This site poses a problem of mixed chemistry. The target's surface carries many positive charges from arginine and lysine, and between them lie greasy patches built from valine, proline, alanine and a tryptophan. A binder has to answer the charges with acids while still offering the patches something nonpolar, and the two demands often fall on neighboring residues of the same helix.

The target is a bacterial PaaI family thioesterase, shown here as a sequence that may be only one domain of the protein. Enzymes of this family cleave thioester bonds. The binder is a minibinder of 67 residues. Everything reported below, structures and effects on binding alike, is computed, and nothing has been measured at the bench.

Target sequence: MAREGLAPEYAARLAKVVEVTPFMRHLGMRLEEVSPGYARIRLPFRPENTTGGGVLHGGAIASLMDTAGAIAGWTTAEIGSPRYAGSTVSLTVNYLAPAASEDVVAEARLLRRGRELIYLDVRVFGDGQKLVGQGSMIYRIVERKE

Starting binder sequence: SDAEEEREILASGGMSLEFMNRWLDDVDEQLEERGAGDDPALIDKIIREAFDRQYEEIMKELEEEEQ

This is the structural model for those sequences.
Amino acid sequence: MAREGLAPEYAARLAKVVEVTPFMRHLGMRLEEVSPGYARIRLPFRPENTTGGGVLHGGAIASLMDTAGAIAGWTTAEIGSPRYAGSTVSLTVNYLAPAASEDVVAEARLLRRGRELIYLDVRVFGDGQKLVGQGSMIYRIVERKE
Amino acid sequence: SDAEEEREILASGGMSLEFMNRWLDDVDEQLEERGAGDDPALIDKIIREAFDRQYEEIMKELEEEEQ
């Protein structure tokens, strides 16, 4: 049994969540990579996700960051218990540069895992690795009692 | 109860791994059974119906606990 990353079945489940969840599907999010403590999610450019002037809406950026952080957080839950439950506790977003008519990619990385709280760094990049947004997320994952 | 806890999690916008797996399995079964292919409208409908079906199971469990 080789464990170079997440179990393949679990990684596929996380990709499916991004594909199927109505809000993520509506915005067009795609999970590109997931590994322990890390997730990368692409948000393809869509005019519907803009401010009306071709610039990506800050809400879409925040939504992408929330999703990437959540998926990265779930990578810390070991497969073997269906009893884990999770939710976002907080998200802080700094909007650093506009993204105009371009795809953006969020990368979320684990900073620290406590007993219940997971602390993540999330960054959003546009063309040429332009830093569009950066922030932090606290995600809570707990195993429910019987 | 597990049902009460799950309902509270769902109401706050979260999801347990158990509920997520049941929902995604239901979606996969319906996509195959109904031959959705690449029909976006049917896929969206199946996703919503599967969620509702699994949510109704939680509500039935809660009703049984109250009787």

In the starting model, three binder segments meet the target. On helix 1, D2 pairs with the target's R83 and E6 with R144, while I9 rests on A85. Helix 2 follows a short strand and does the most work: L17 covers W74 and P82, W23 and L24 reach V20 and its neighbors, and D25 and D28 form salt bridges with R13 and K16. On helix 3, D44 pairs with R25, and I47 sits over V20, P22 and R25. This is the first working design. Each design below is compared with the working design of its moment, which changes only when a new one is predicted to bind better.

## Design 1: E18K, D28M and I47T

These three substitutions fall on helices 2 and 3. In the working design, E18 pairs with the target's R144 and touches P82, which its backbone also hydrogen-bonds. D28 forms a salt bridge with K16, and I47 covers V20, P22 and R25.

Together the substitutions are predicted to be harmful, so none is kept. The model finds no trustworthy placement for the new side chains. A likely reason is charge: K18 brings a positive group toward an arginine, and M28 cannot pair with a lysine. The shares of the three cannot be separated.

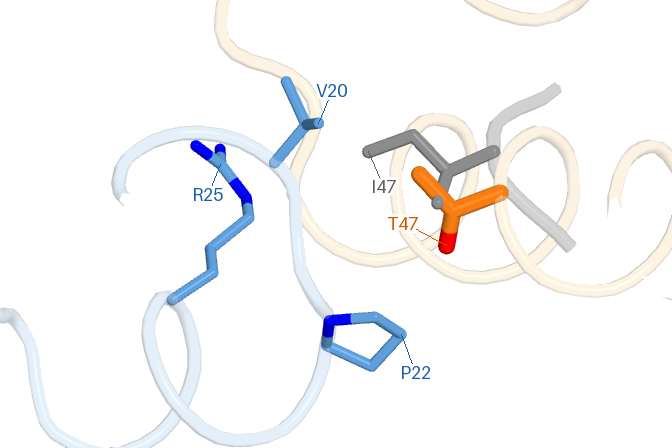
The I47T substitution in close-up, with the old side chain in gray, the new one in orange and the target's V20, P22 and R25 in blue. These views use one predicted model apiece and draw its polar contacts as dashes; the text counts only contacts that most of the models share.

## Design 2: I9A, S16I and L17H

Here the substitutions sit where helix 1, the short strand and helix 2 approach the target's A85 and W74. I9 and S16 both touch A85. L17 lies against W74 and P82, and its backbone hydrogen-bonds that of Y84.

The set is expected to hurt, and the working design stands. No reliable pose emerges, so there are no new contacts to read. I9A removes nonpolar surface next to A85, which may contribute, but three changes at once leave the cause open. In particular, this says little about histidine at position 17.

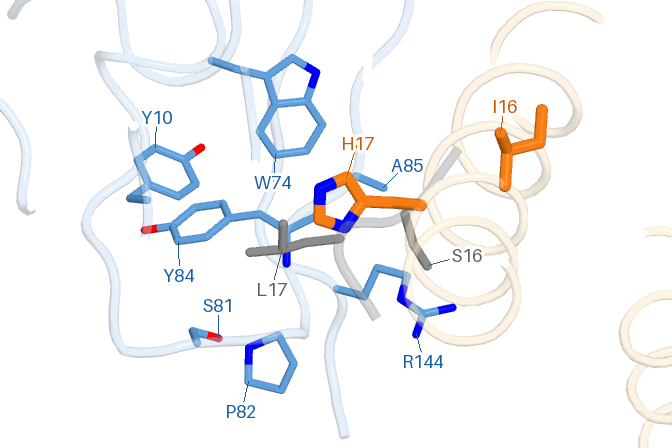
L17H and S16I laid onto the earlier design's pose, near the target's W74, P82, Y84 and A85.

## Design 3: D2Y, P40Q and I58W

D2, near the start of helix 1, forms a salt bridge with the target's R83. On helix 3, P40 only grazes R25, and I58 has no lasting contact with the target.

This combination is computed to be strongly favorable, and all three substitutions enter the working design. Y2 now lies against both R83 and R144, and Q40 hydrogen-bonds R25, while W58 still makes no steady contact. The binder's E18 loses its salt bridge with R144, so the gain comes despite a lost charge pair. One plausible reason is that a flat aromatic ring can cover two arginine side chains at once, though the credit belongs to the group.

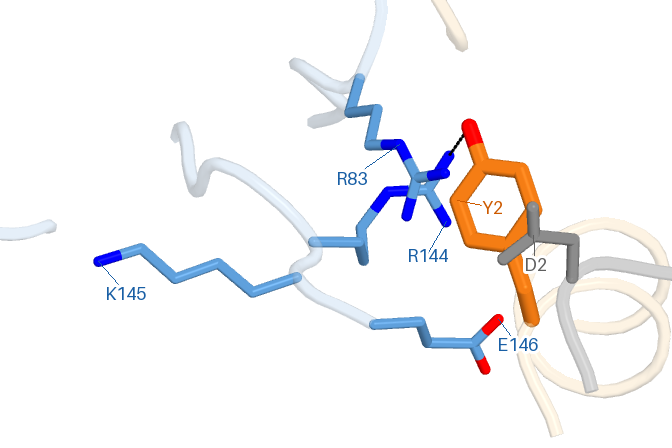
The D2Y substitution beside the target's R83 and R144.

## Design 4: D28Q

This single substitution on helix 2 changes a residue that both touches the target's K16 and forms a salt bridge with it.

It is predicted to be harmful, and D28 stays. Q28 still reaches K16, but through a hydrogen bond in place of the salt bridge. The binder's L24 also loses its contacts with V17 and V20. Since nothing else is altered, the result points to position 28 itself: a neutral amide probably answers a lysine less well than a full negative charge.

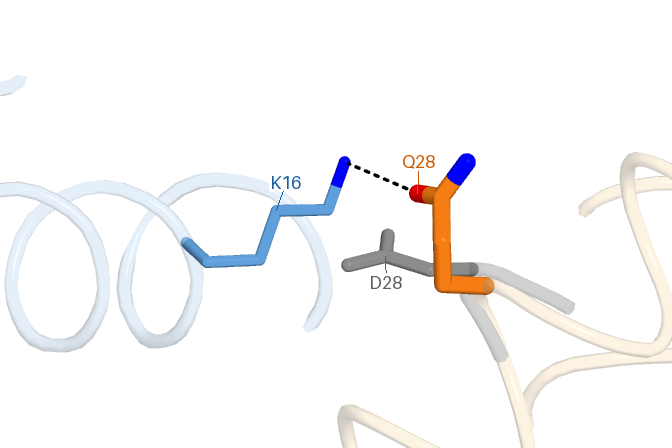
The D28Q substitution facing the target's K16.

## Design 5: E5Y, L24Q and D44W

E5, on helix 1, lies at the edge of the target's R144. L24, on helix 2, nestles among R13, K16, V17 and V20. D44, on helix 3, pairs with R25.

The three substitutions are expected to hurt badly, and none is carried forward. The model cannot place the altered residues with confidence. L24Q puts a polar group among valines, and D44W gives up a charge that matched an arginine. Either could account for the loss, and the design does not say which.

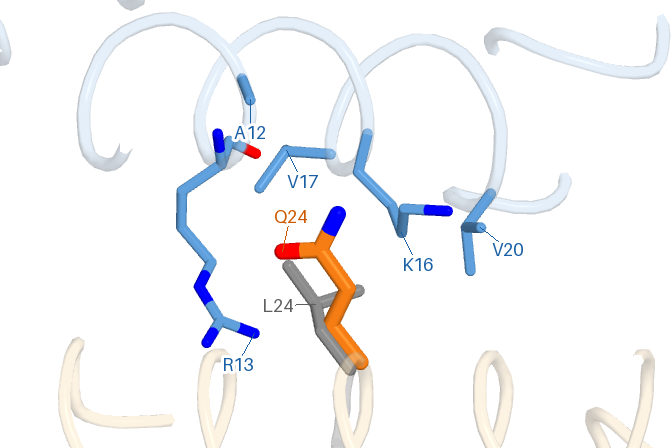
L24Q laid onto the earlier design's pose, among the target's R13, K16, V17 and V20.

## Design 6: E5Q, G14D and I43R

E5 again makes only marginal contact with the target's R144. G14, in the strand, comes close to G86 and S87 without firm contact, and I43, on helix 3, lies against R25.

This set is computed to be highly unfavorable, and the working design is unchanged. No dependable pose is found. I43R sets one positive charge beside another, which is a reasonable suspect. G14D adds bulk and charge where there was no side chain beyond hydrogen, so it is a suspect too.

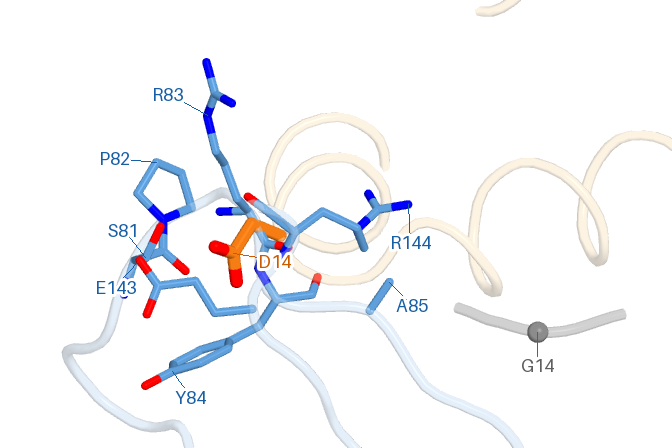
G14D laid onto the earlier design's pose, near the target's R83, Y84, A85 and R144.

## Design 7: S1G, L17F and W23Y

S1 has no steady contact with the target. L17 covers W74, P82 and Y84 and keeps its backbone hydrogen bond to Y84. W23 rests on V20 and P22.

The combination is predicted to be very harmful, and the old residues remain. F17 keeps W74 and the backbone bond but loses its packing against P82 and Y84. Y23 gains a hydrogen bond to the backbone of V20 yet no longer covers P22. Elsewhere, the binder's Y2 comes away from R83. The loss of nonpolar contact probably matters, though its source among the three is unresolved.

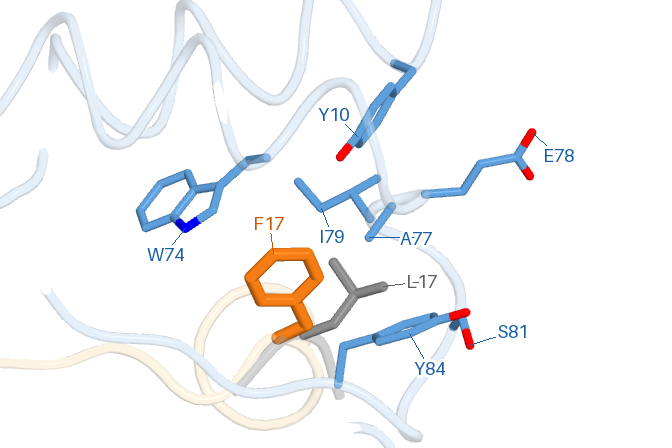
The L17F substitution near the target's W74 and Y84.

## Design 8: E18Y

E18 begins this design touching the target's P82, with its backbone hydrogen-bonded to the same residue. Its earlier salt bridge with R144 is already gone.

The lone substitution is expected to hurt, so E18 is retained. Y18 still lies against P82, but the backbone hydrogen bond is lost, and I47 on helix 3 lets go of P22. Swapping an acid for a bulky ring also removes a negative charge from an arginine-rich area, which may add to the cost.

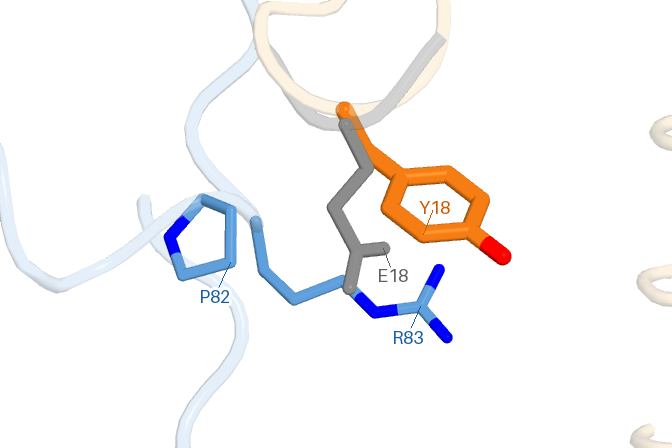
The E18Y substitution beside the target's P82 and R83.

## Design 9: Y2I, L24Y and I47K

Y2 lies on the target's R83 and R144, L24 sits among R13, K16, V17 and V20, and I47 covers V20, P22 and R25.

Together these substitutions are computed to be severely unfavorable, and all three are dropped. The model gives no pose worth interpreting. I47K is an easy suspect, because it trades a greasy side chain for a positive one near R25. Y2I and L24Y also alter well-used positions, so no single culprit can be named.

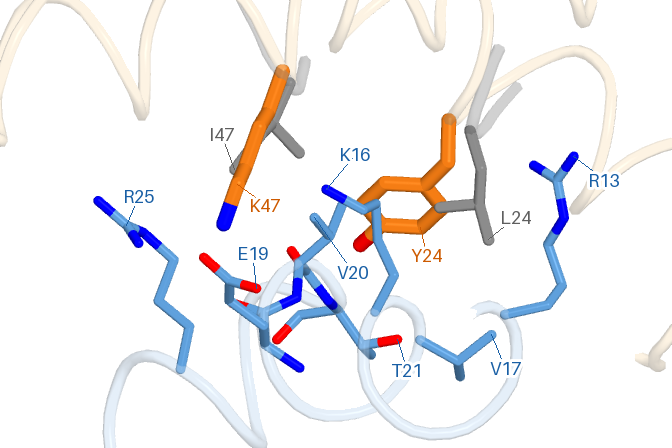
L24Y and I47K laid onto the earlier design's pose, near the target's K16, V17, V20 and R25.

## Design 10: Y2F

Position 2 returns, this time alone. Y2 rests on the target's R83 and R144, and the substitution removes only its hydroxyl group.

It is predicted to be helpful, and F2 joins the working design. The ring now touches R83, Y84, V142, E143 and R144, and the binder's S16 regains A85. The broader contact fits the gain. It seems that an aromatic ring suits this pocket of mixed side chains, with or without the hydroxyl.

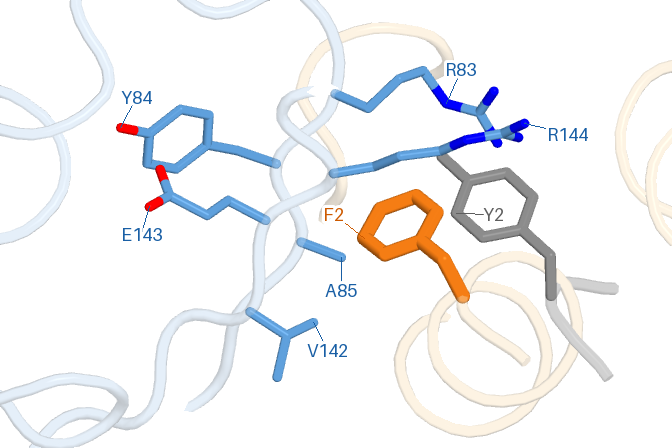
The Y2F substitution, with the old binder laid onto the new pose, beside the target's R83, Y84, V142, E143 and R144.

## Design 11: E6S

E6, on helix 1, now forms its salt bridge with the target's R83 and also touches A85.

Replacing it is expected to hurt, and E6 stays. S6 hardly reaches A85 and has no charge to offer R83. The binder's E18 takes up a salt bridge with R83, but S16 loses A85 and E65 loses its salt bridge with R144. The simplest reading is that a short, neutral side chain cannot replace an acid beside these arginines.

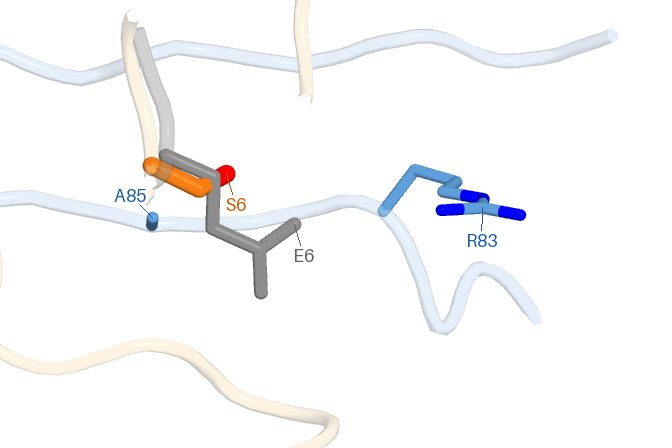
The E6S substitution near the target's R83 and A85.

## Design 12: E5R, D25K and L62Y

In the current model, E5 pairs with the target's R140, although it also sits uncomfortably near the acidic E116. D25 forms a salt bridge with R13, and L62 skims R83.

The set is computed to be very unfavorable, and nothing is kept. R5 does pair with E116 and touches V142, but it now crowds R115 and R140 with like charge. K25 and Y62 make no steady contact. Reversing charge at two positions near arginines is the likely problem, though their separate shares are unknown.

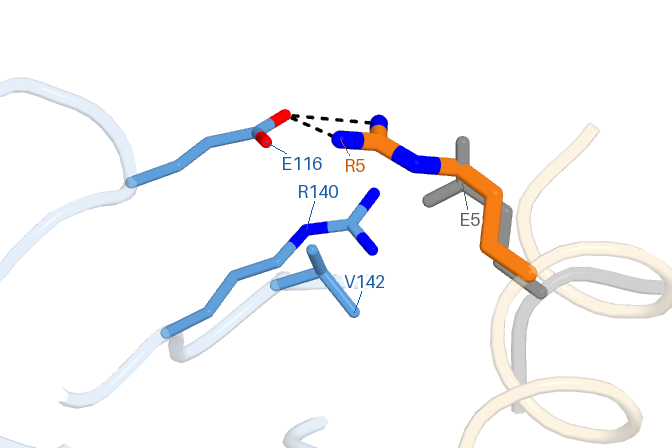
The E5R substitution among the target's E116, R140 and V142.

## Design 13: F2Y, L17H and E29R

F2 touches the target's R83, Y84, V142, E143 and R144. L17 covers W74 and Y84 and keeps its backbone hydrogen bond to Y84. E29 has no steady contact.

This group is predicted to be helpful, and all three substitutions are adopted. Y2 keeps every contact of F2 and adds a hydrogen bond to the backbone of Y84. H17 still covers W74 and Y84, and its side chain hydrogen-bonds the backbone of P82. R29 touches nothing steadily. The added polar contacts, made without giving up packing, may explain the gain, but they cannot be credited one by one.

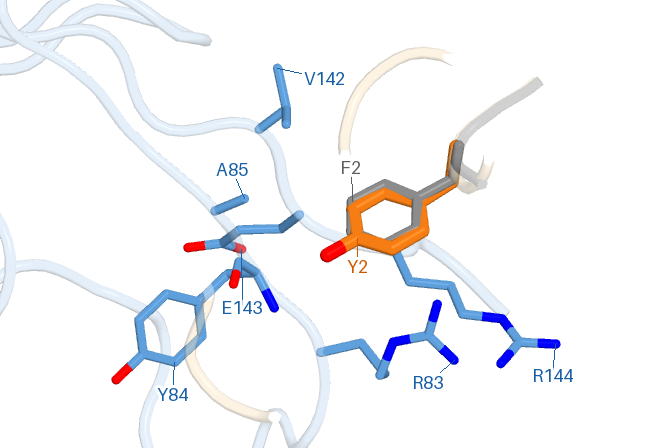
The F2Y substitution beside the target's R83, Y84, V142, E143 and R144.

## Design 14: E5P

E5 pairs with the target's R140 and touches V142, with E116 still close by. Only this residue changes.

The substitution is expected to hurt severely, so E5 remains. P5 barely meets V142 and has no charge for R140. The effect spreads: the binder's Y2 loses R83 and Y84, including its hydrogen bond, and touches K145 instead. New contacts from E6 to R144 and from H17 to Y10 do not make up for this. Losing the acid is a probable part of the cost.

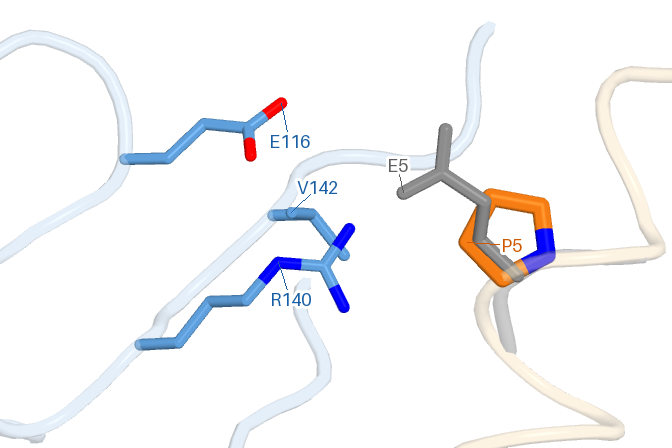
The E5P substitution near the target's E116, R140 and V142.

## Design 15: Y2D, Q40E and W58I

Y2 holds its wide set of contacts around the target's R83 and Y84, Q40 hydrogen-bonds R25, and W58 now lies against R83.

The trio is computed to be strongly unfavorable, and the working design holds. No firm pose results. D2 could still attract an arginine, but it lacks the ring that covers so much of this area, and I58 is smaller than the tryptophan it replaces. Whether Q40E helps or hurts by itself stays unknown.

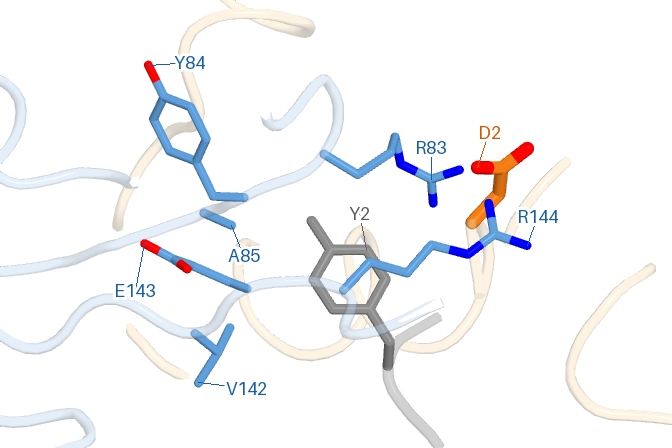
Y2D laid onto the earlier design's pose, near the target's R83, Y84, V142, E143 and R144.

## Design 16: M15Q

M15 lies in the binder's short strand. Its side chain covers the target's W74, and its backbone hydrogen-bonds that of G86.

This single substitution is predicted to be very harmful, and M15 is kept. The model no longer settles on a credible pose. The amide of Q15 is similar in length to methionine but polar, so it is probably a poorer partner for the tryptophan.

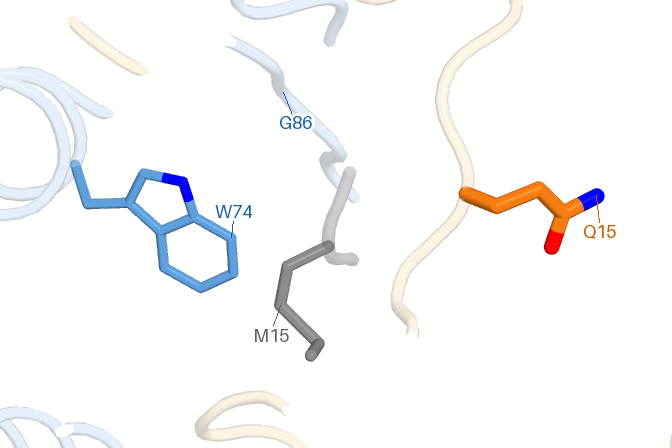
M15Q laid onto the earlier design's pose, beside the target's W74 and G86.

## The overall best design

The best design overall is the one reached with F2Y, L17H and E29R. It differs from the start by D2Y, L17H, E29R, P40Q and I58W, and its predicted binding is far better.

Best binder sequence: SYAEEEREILASGGMSHEFMNRWLDDVDRQLEERGAGDDQALIDKIIREAFDRQYEEWMKELEEEEQ

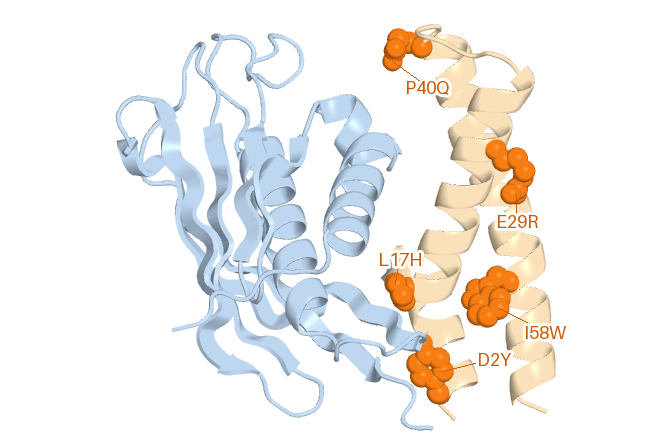
The whole complex, with the target in pale blue, the binder in pale orange and the side chains that differ from the start as orange spheres.

## What this target wants from a binder

The predictions favor an aromatic residue at binder position 2, where it can spread over the target's R83, Y84, V142 and R144. Phenylalanine and tyrosine both serve, and which is better remains unsettled. Acids are favored where the target is positive. The clearest cases are E5 near R140, E6 near R83 and D28 near K16, since each has a harmful substitution tested alone. E18 also resists replacement, though its contacts shift from model to model. D25 and D44 look similar, but they changed only in groups.

The greasy patches call for nonpolar side chains. M15 over W74 has the firmest support, while L24 and I47 around V20 fared badly only in company. Position 17 is subtler: histidine appears in one harmful group and one helpful one, so it is acceptable in the right setting but not proven better than leucine. The predictions advise against placing positive charge near the target's arginines, or polar groups against its tryptophan.